A phenylalanine on a loop, beside strands bearing lysine and arginine, is the landmark of our site. The target is copper resistance protein CopC from an Oxalobacteraceae bacterium, and the binder is a nanobody.

Here is the target: MNYFSFKRIFTIAAATLLASLAQLSWAHAVLQKSSPASNAVLSAAPKEIRTAFNEALEAAFSTITVSDDIGKMVATAKSNVDPADPKAMSLALPPMTAGRYHVKWTAVTVDGHRTHGTYTFSVRK

And here is the starting nanobody: QVQLQESGGGLVQAGGSLRLSCAKSGRTGLLKATGWFRQAPGKEREFVAAIQWEGGSTNYADSVKGRFTILRDKGMNTAYLQMNSLEPEDTAVYYCAATLDDDIPDGDEIFWGQGTQVTVSS

The two are predicted to dock like this:
């Protein structure tokens, strides 16, 4: 066994352990990533909102909504928790004009803890 | 204020059945989703089943699939959890949970019942 192979095995094991410990210490869903990202300024209108969380979500109580700057709801479709990846939730978007948009998310974990948040993105002319 | 009135808990032998109910009363507003969570002694609360009010879509925890059925009666503002083939591991306090469909900020708040004990003896 060469030095590089042992080092990679140790690094992978340590990262896996740390991820497991972090998962055990979190009782609430925390937004980890979004597409579009918070405060993004996009040259083309996005076709969906996709969010990723640290915990599995319960689909019936978890939601994403989008509104414009005057508070008008943009999407009429329902958001969905991905059945193949229950840490991910998405919302299909209609064609959107240039402007600023507000994303509101509510995440309910499978143990019933609720978190929520908001962020914005913009579509450039 | 929304209130959730739970009933139907009790003691039952393994293999038996119980039917829980959860009726919404109080402030006006349409139900968006209703579901059940449970908590056994010394364990974290866990999801059991939920139903989306308008479409009737259901979701179940793996541990109860095929044994439990969630139903709603929109006219009565009531959800039911039919629990069949009960096992001692189903022993827990069962909590009804609901959200409302409204336009107010934080309208996705979860309202909780007080819980009803289900005890499954061997």
């Amino acid at each position: 066994m060469n030095y590089f192979s042992f080092k990679r095995i140790f690094t992978i094991a340590a990262a896996t352990l740390l991820a497991s410990l972090a998962q055990l210490s979190w009782a609430h869903a925390v937004l980890q990533k979004s597409s579009p990202a918070s405060n993004a300024v996009l040259s083309a209108a996005p076709k969906e909102i996709r969010t990723a969380f640290n915990e599995a979500l319960e689909a019936a109580f978890s939601t994403i909504t989008v509104s414009d700057d005057i508070g008008k709801m943009v999407a009429t479709a329902k958001s969905n928790v991905d059945p193949a990846d229950p840490k991910a939730m998405s919302l299909a978007l209609p064609p959107m004009t240039a402007g600023r948009y507000h994303v509101k998310w509510t995440a309910v974990t499978v143990d019933g803890h609720r978190t929520h948040g908001t962020y914005t993105f913009s579509v450039r002319k | 204020q929304v209130q959730l009135q739970e009933s139907g808990g009790g003691l039952v032998q393994a293999g038996g059945s119980l039917r829980l109910s959860c009726a919404k009363s109080g402030r006006t507003g349409l139900l968006k989703a209703t579901g059940w969570f449970r908590q056994a002694p010394g364990k974290e609360r866990e999801f059991v089943a939920a139903i989306q009010w308008e479409g009737g879509s259901t979701n179940y925890a793996d541990s109860v699939k095929g044994r439990f059925t969630i139903l709603r009666d929109k006219g009565m503002n009531t959800a039911y959890l039919q629990m069949n083939s009960l096992e001692p591991e189903d022993t827990a306090v069962y909590y009804c949970a609901a959200t409302l469909d409204d336009d107010i900020p934080d309208g996705d708040e979860i309202f909780w019942g007080q819980g009803t004990q289900v005890t499954v003896s061997s």

Every structure and every verdict on binding comes from prediction, not measurement. Numbering runs sequentially along each chain, with no antibody scheme.

That phenylalanine is target F61, and binder A33, F37 and T99 start out against it. We compare each variant with the baseline, the best design so far.

## Variant 1

We begin with T to Y at position 34, G to Q at position 107 and D to Y at position 108. T34 grazes target F61, G107 has no stable partner, and D108, in CDR3, hydrogen-bonds to target T106 and, through backbone, R114.

Predicted affinity falls, and no reliable pose emerges. Losing the aspartate's bond to T106 may contribute.

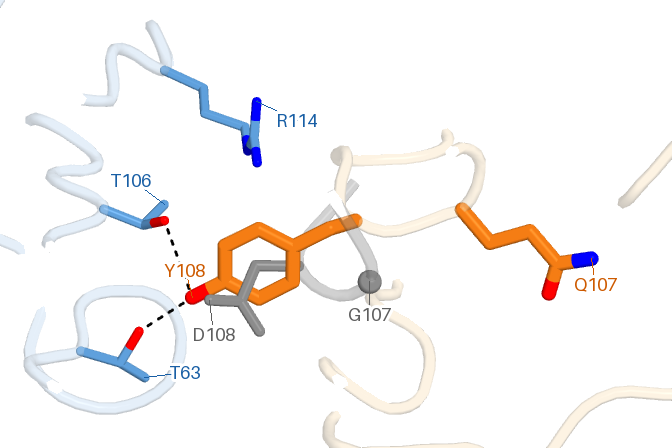
Binder edits D108Y and G107Q near target T63, T106 and R114, with old side chains gray, new ones orange and target residues blue. These views use one predicted model apiece and draw its polar contacts as dashes; only those that persist from model to model count as bonds in the text.

## Variant 2

Within CDR3, take G to S at position 107, D to R at position 108 and I to G at position 110. The first two sites are familiar; I110 rests against target V108 and R114.

This variant ranks worse and cannot be placed with confidence. Plausibly, arginine is unwelcome near target K104 and R114, while glycine gives up packing.

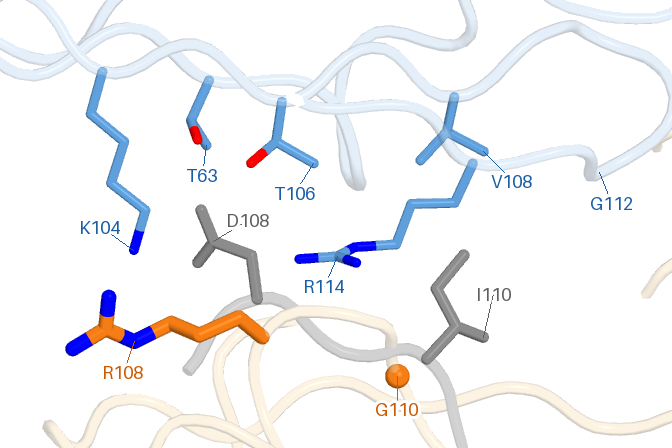
D108R and I110G, overlaid on the baseline pose, near target K104, T106, V108 and R114.

## Variant 3

Next come Q to D at position 52, T to S at position 99 and P to R at position 105. Q52, in CDR2, brushes target A59, A60 and K78; T99 leans on F61; P105 skims K104.

The predicted loss is large, and the pose uncertain. Serine may offer F61 too little surface, but we cannot separate the edits.

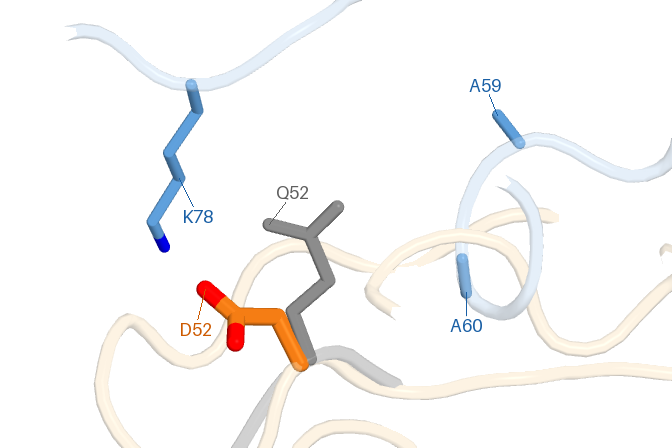
Q52D, overlaid on the baseline pose, beside target A59, A60 and K78.

## Variant 4

Now consider A to M at position 50 with D to Q at position 108. A50 lightly touches target E58, A60 and F61, while D108 bonds to T106 and R114.

The calculation strongly disfavors the pair and finds no convincing pose. Methionine may crowd the target loop, or the aspartate may be missed.

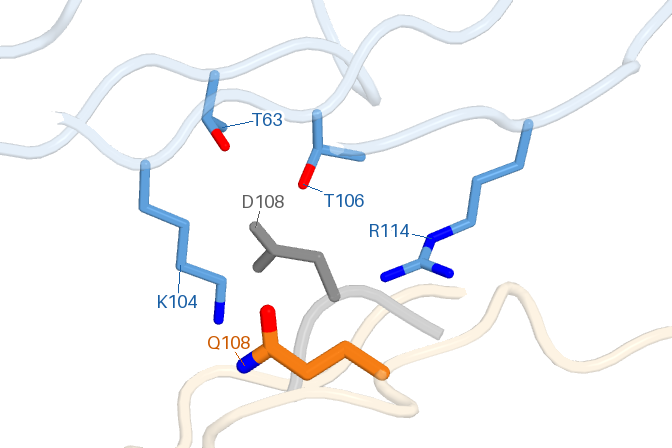
D108Q, overlaid on the baseline pose, among target T63, K104, T106 and R114.

## Variant 5

Here we have E to N at position 109 and I to V at position 110. E109 just reaches target R114, and I110 lies against V108 and R114.

The variant underperforms in silico. Neither new residue holds a contact, and the pose shifts, with binder F47 replacing F37 against target G112. Perhaps the shorter side chains let CDR3 slip.

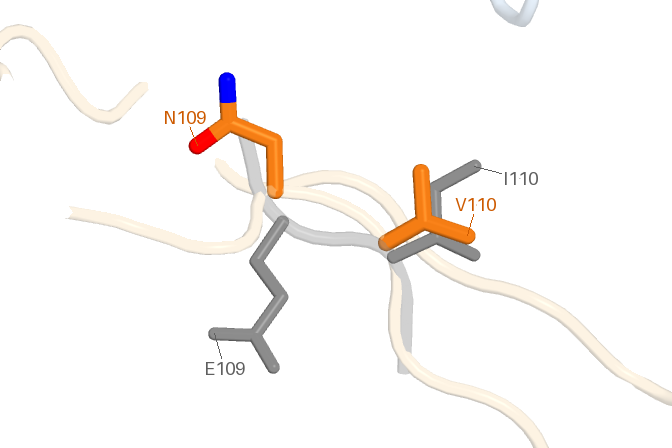
I110V and E109N, with the old binder overlaid on the new pose and no target residue near enough to draw.

## Variant 6

Still on the starting design, we try N to W at position 59. This CDR2 asparagine hydrogen-bonds to target E58.

Predicted affinity rises, giving us a new baseline. The tryptophan covers target A59 and A60. Binder A50 and Q52 settle against target F61 and K78 respectively, although binder F47 loses its packing on target V110. Two small alanines probably offer a broad ring enough surface to outweigh the lost hydrogen bond.

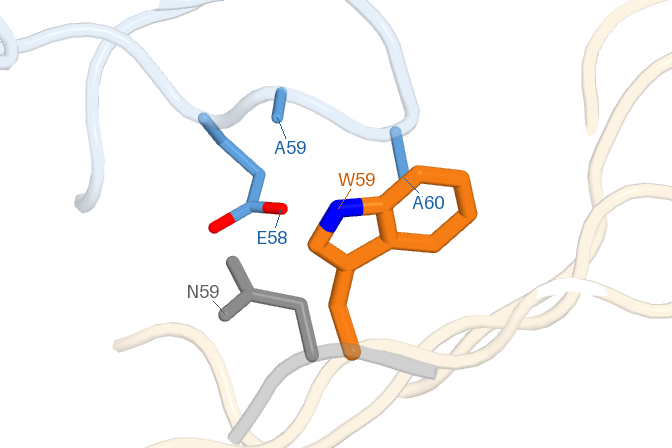
N59W beside target E58, A59 and A60.

## Variant 7

Three edits arrive together: T to I at position 34, A to Y at position 97 and I to D at position 110. T34 and A97 only graze target F61; I110 contacts V108 and R114.

This ranks better, and all three join the baseline. I34 remains marginal, but Y97 and framework F47 now press on target F61. D110 lies against target R114, while binder D108 loses packing on T106. Aromatic packing and charge pairing are both plausible contributors.

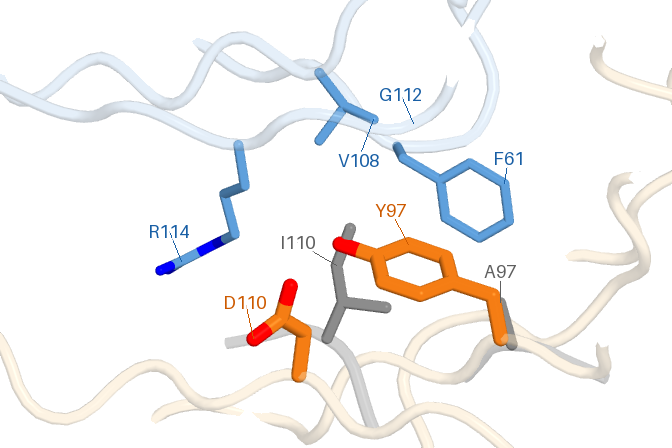
I110D and A97Y with target F61, V108, G112 and R114.

## Variant 8

What about A to I at position 33 and D to R at position 110? A33, in CDR1, sits against target F61, and D110 against R114.

Predicted affinity falls sharply, leaving no trustworthy pose. We might suspect crowding at F61, repulsion between arginines, or both.

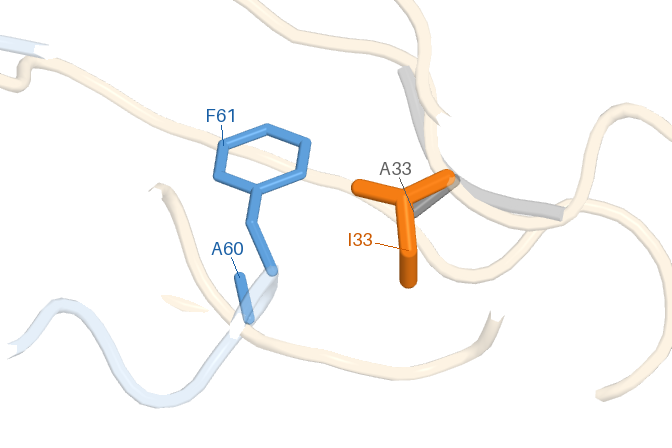
A33I, overlaid on the baseline pose, beside target A60 and F61.

## Variant 9

The next edit is D to E at position 110, lengthening the acid that meets target R114.

The ranking is essentially unchanged, so the baseline keeps aspartate. Glutamate still contacts R114, though binder D108 loses a salt bridge to target K104. Either acid seems to suit this position.

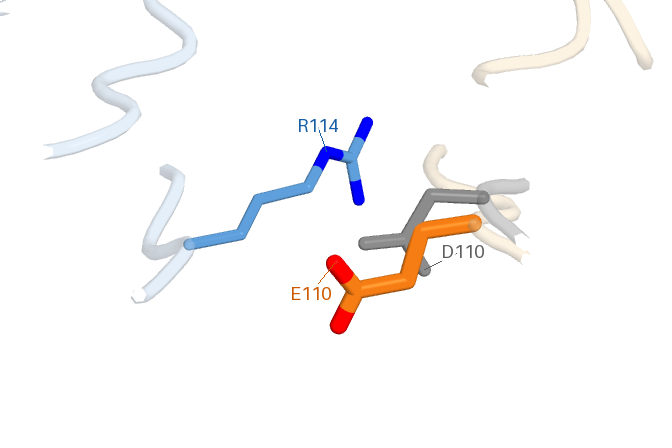
D110E next to target R114.

## Variant 10

This one combines A to V at position 33, S to L at position 57 and Y to H at position 97. A33 and Y97 both touch target F61; S57 has no consistent contact.

It ranks far worse, with no dependable pose. Valine could crowd F61, and the smaller, more polar histidine could cover it less well.

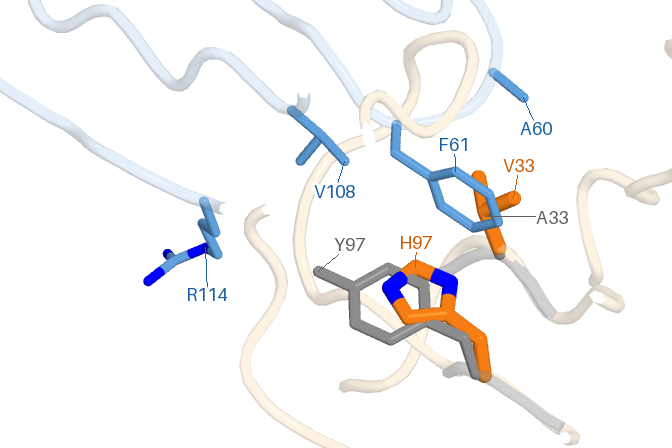
Y97H and A33V, overlaid on the baseline pose, with target A60, F61, V108 and R114.

## Variant 11

Now take T to F at position 99, where threonine rests on target F61.

The result is a predicted loss. The new ring reaches both F61 and target T106, so contacts alone do not explain it. It may be too bulky.

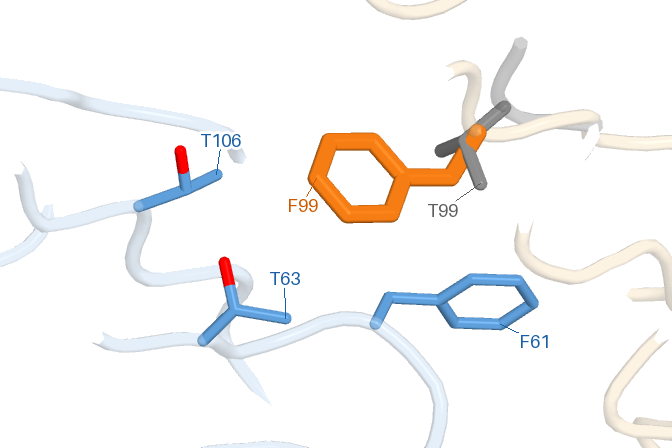
T99F near target F61, T63 and T106.

## Variant 12

Staying there, we try T to I at position 99 with L to E at position 100. T99 contacts target F61, while L100 has no lasting partner.

The calculation favors this pair, and it becomes the baseline. I99 stays on F61, and E100 makes no stable contact. Isoleucine, branched like threonine but nonpolar, may suit the ring better, though neither edit is tested alone.

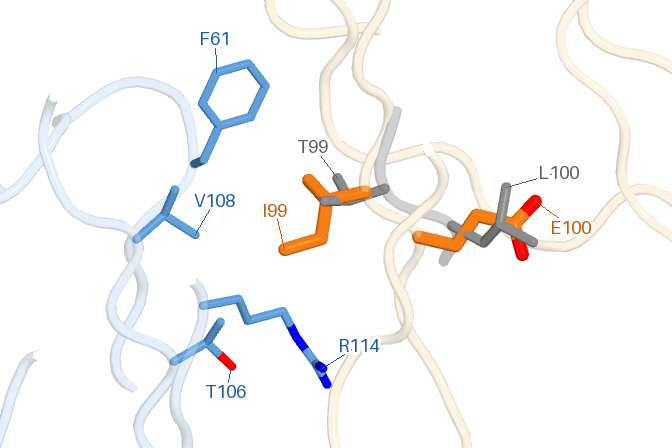
T99I and L100E with target F61, T106, V108 and R114.

## Variant 13

Consider G to R at position 107. In this baseline, the glycine brushes target K104 and R114.

Predicted affinity holds about level, and we keep glycine. The arginine finds no regular partner, perhaps because it faces solvent.

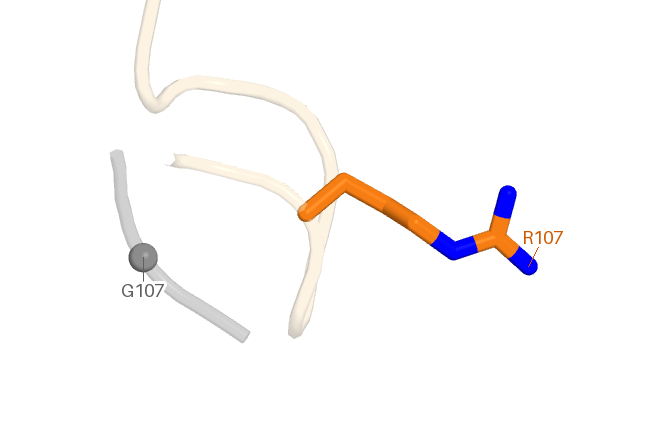
G107R, with the old binder overlaid on the new pose and no target residue within drawing range.

## Variant 14

Here the edits are W to N at position 59, Y to A at position 97 and D to R at position 110. W59 covers target A59 and A60, Y97 meets target F61 and V108, and D110 meets R114.

The variant underperforms by a wide margin in silico, and its pose moves. N59 only skims the target loop, A97 retains contact with F61, and R110 has no stable partner. Binder Q52 and D108 lose hydrogen bonds too. Reduced packing and reversed charge probably combine.

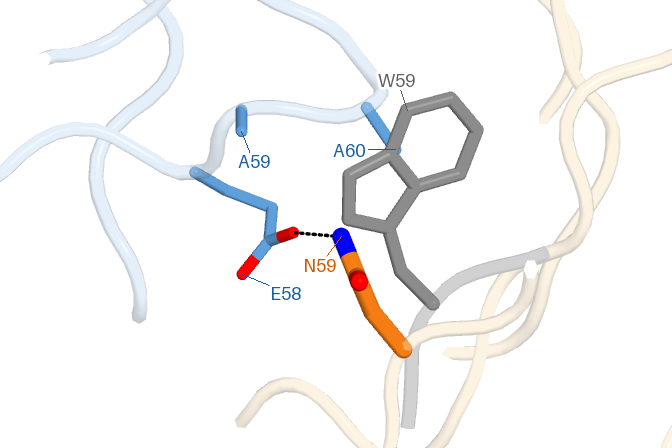
W59N beside target E58, A59 and A60.

## Variant 15

Now we see D to R at position 110 alone, replacing the acid against target R114.

A large predicted loss follows, with no reliable pose. This edit is enough by itself, most likely because it sets two positive charges side by side.

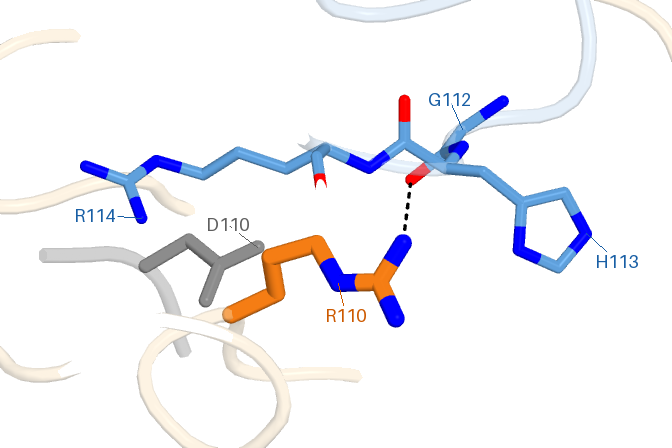
D110R near target G112, H113 and R114.

## The resulting design

The best design overall is variant 12, which ranks far better than the start: QVQLQESGGGLVQAGGSLRLSCAKSGRTGLLKAIGWFRQAPGKEREFVAAIQWEGGSTWYADSVKGRFTILRDKGMNTAYLQMNSLEPEDTAVYYCYAIEDDDIPDGDEDFWGQGTQVTVSS

It carries I34, W59, Y97, I99, E100 and D110, and its interface is predicted with moderate confidence.

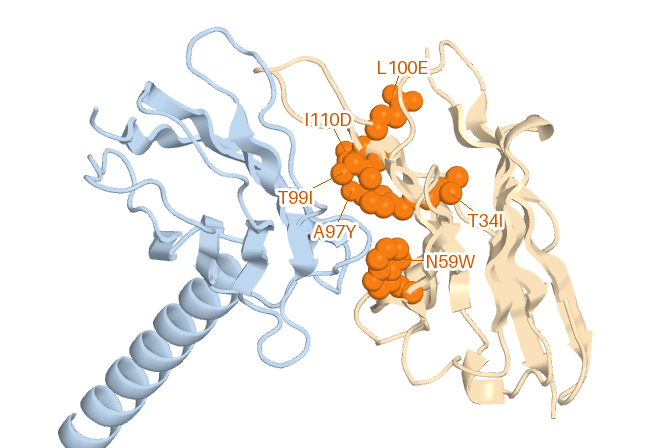
The whole final complex, with the target pale blue, the binder pale orange and side chains that differ from the start as orange spheres.

So what does this target want? The predictions favor a nonpolar cradle for target F61: aromatic binder residues at 37, 47 and 97, isoleucine at 99, and alanines at 33 and 50. They also favor tryptophan at binder position 59, over target A59 and A60, the only predicted gain traced to one edit.

Along the target's strands, they favor acids: binder D108 reaching K104 and T106, and aspartate or glutamate at binder position 110 against R114. Binder K32, R45 and Q52 add hydrogen bonds to target T63, the D111 backbone and K78, respectively.

The clearest things to avoid in the binder, by these predictions, are arginine at 110 and phenylalanine at 99. Enlarging A33 or A50 and replacing D108 also look unfavorable, though we see those only alongside other edits.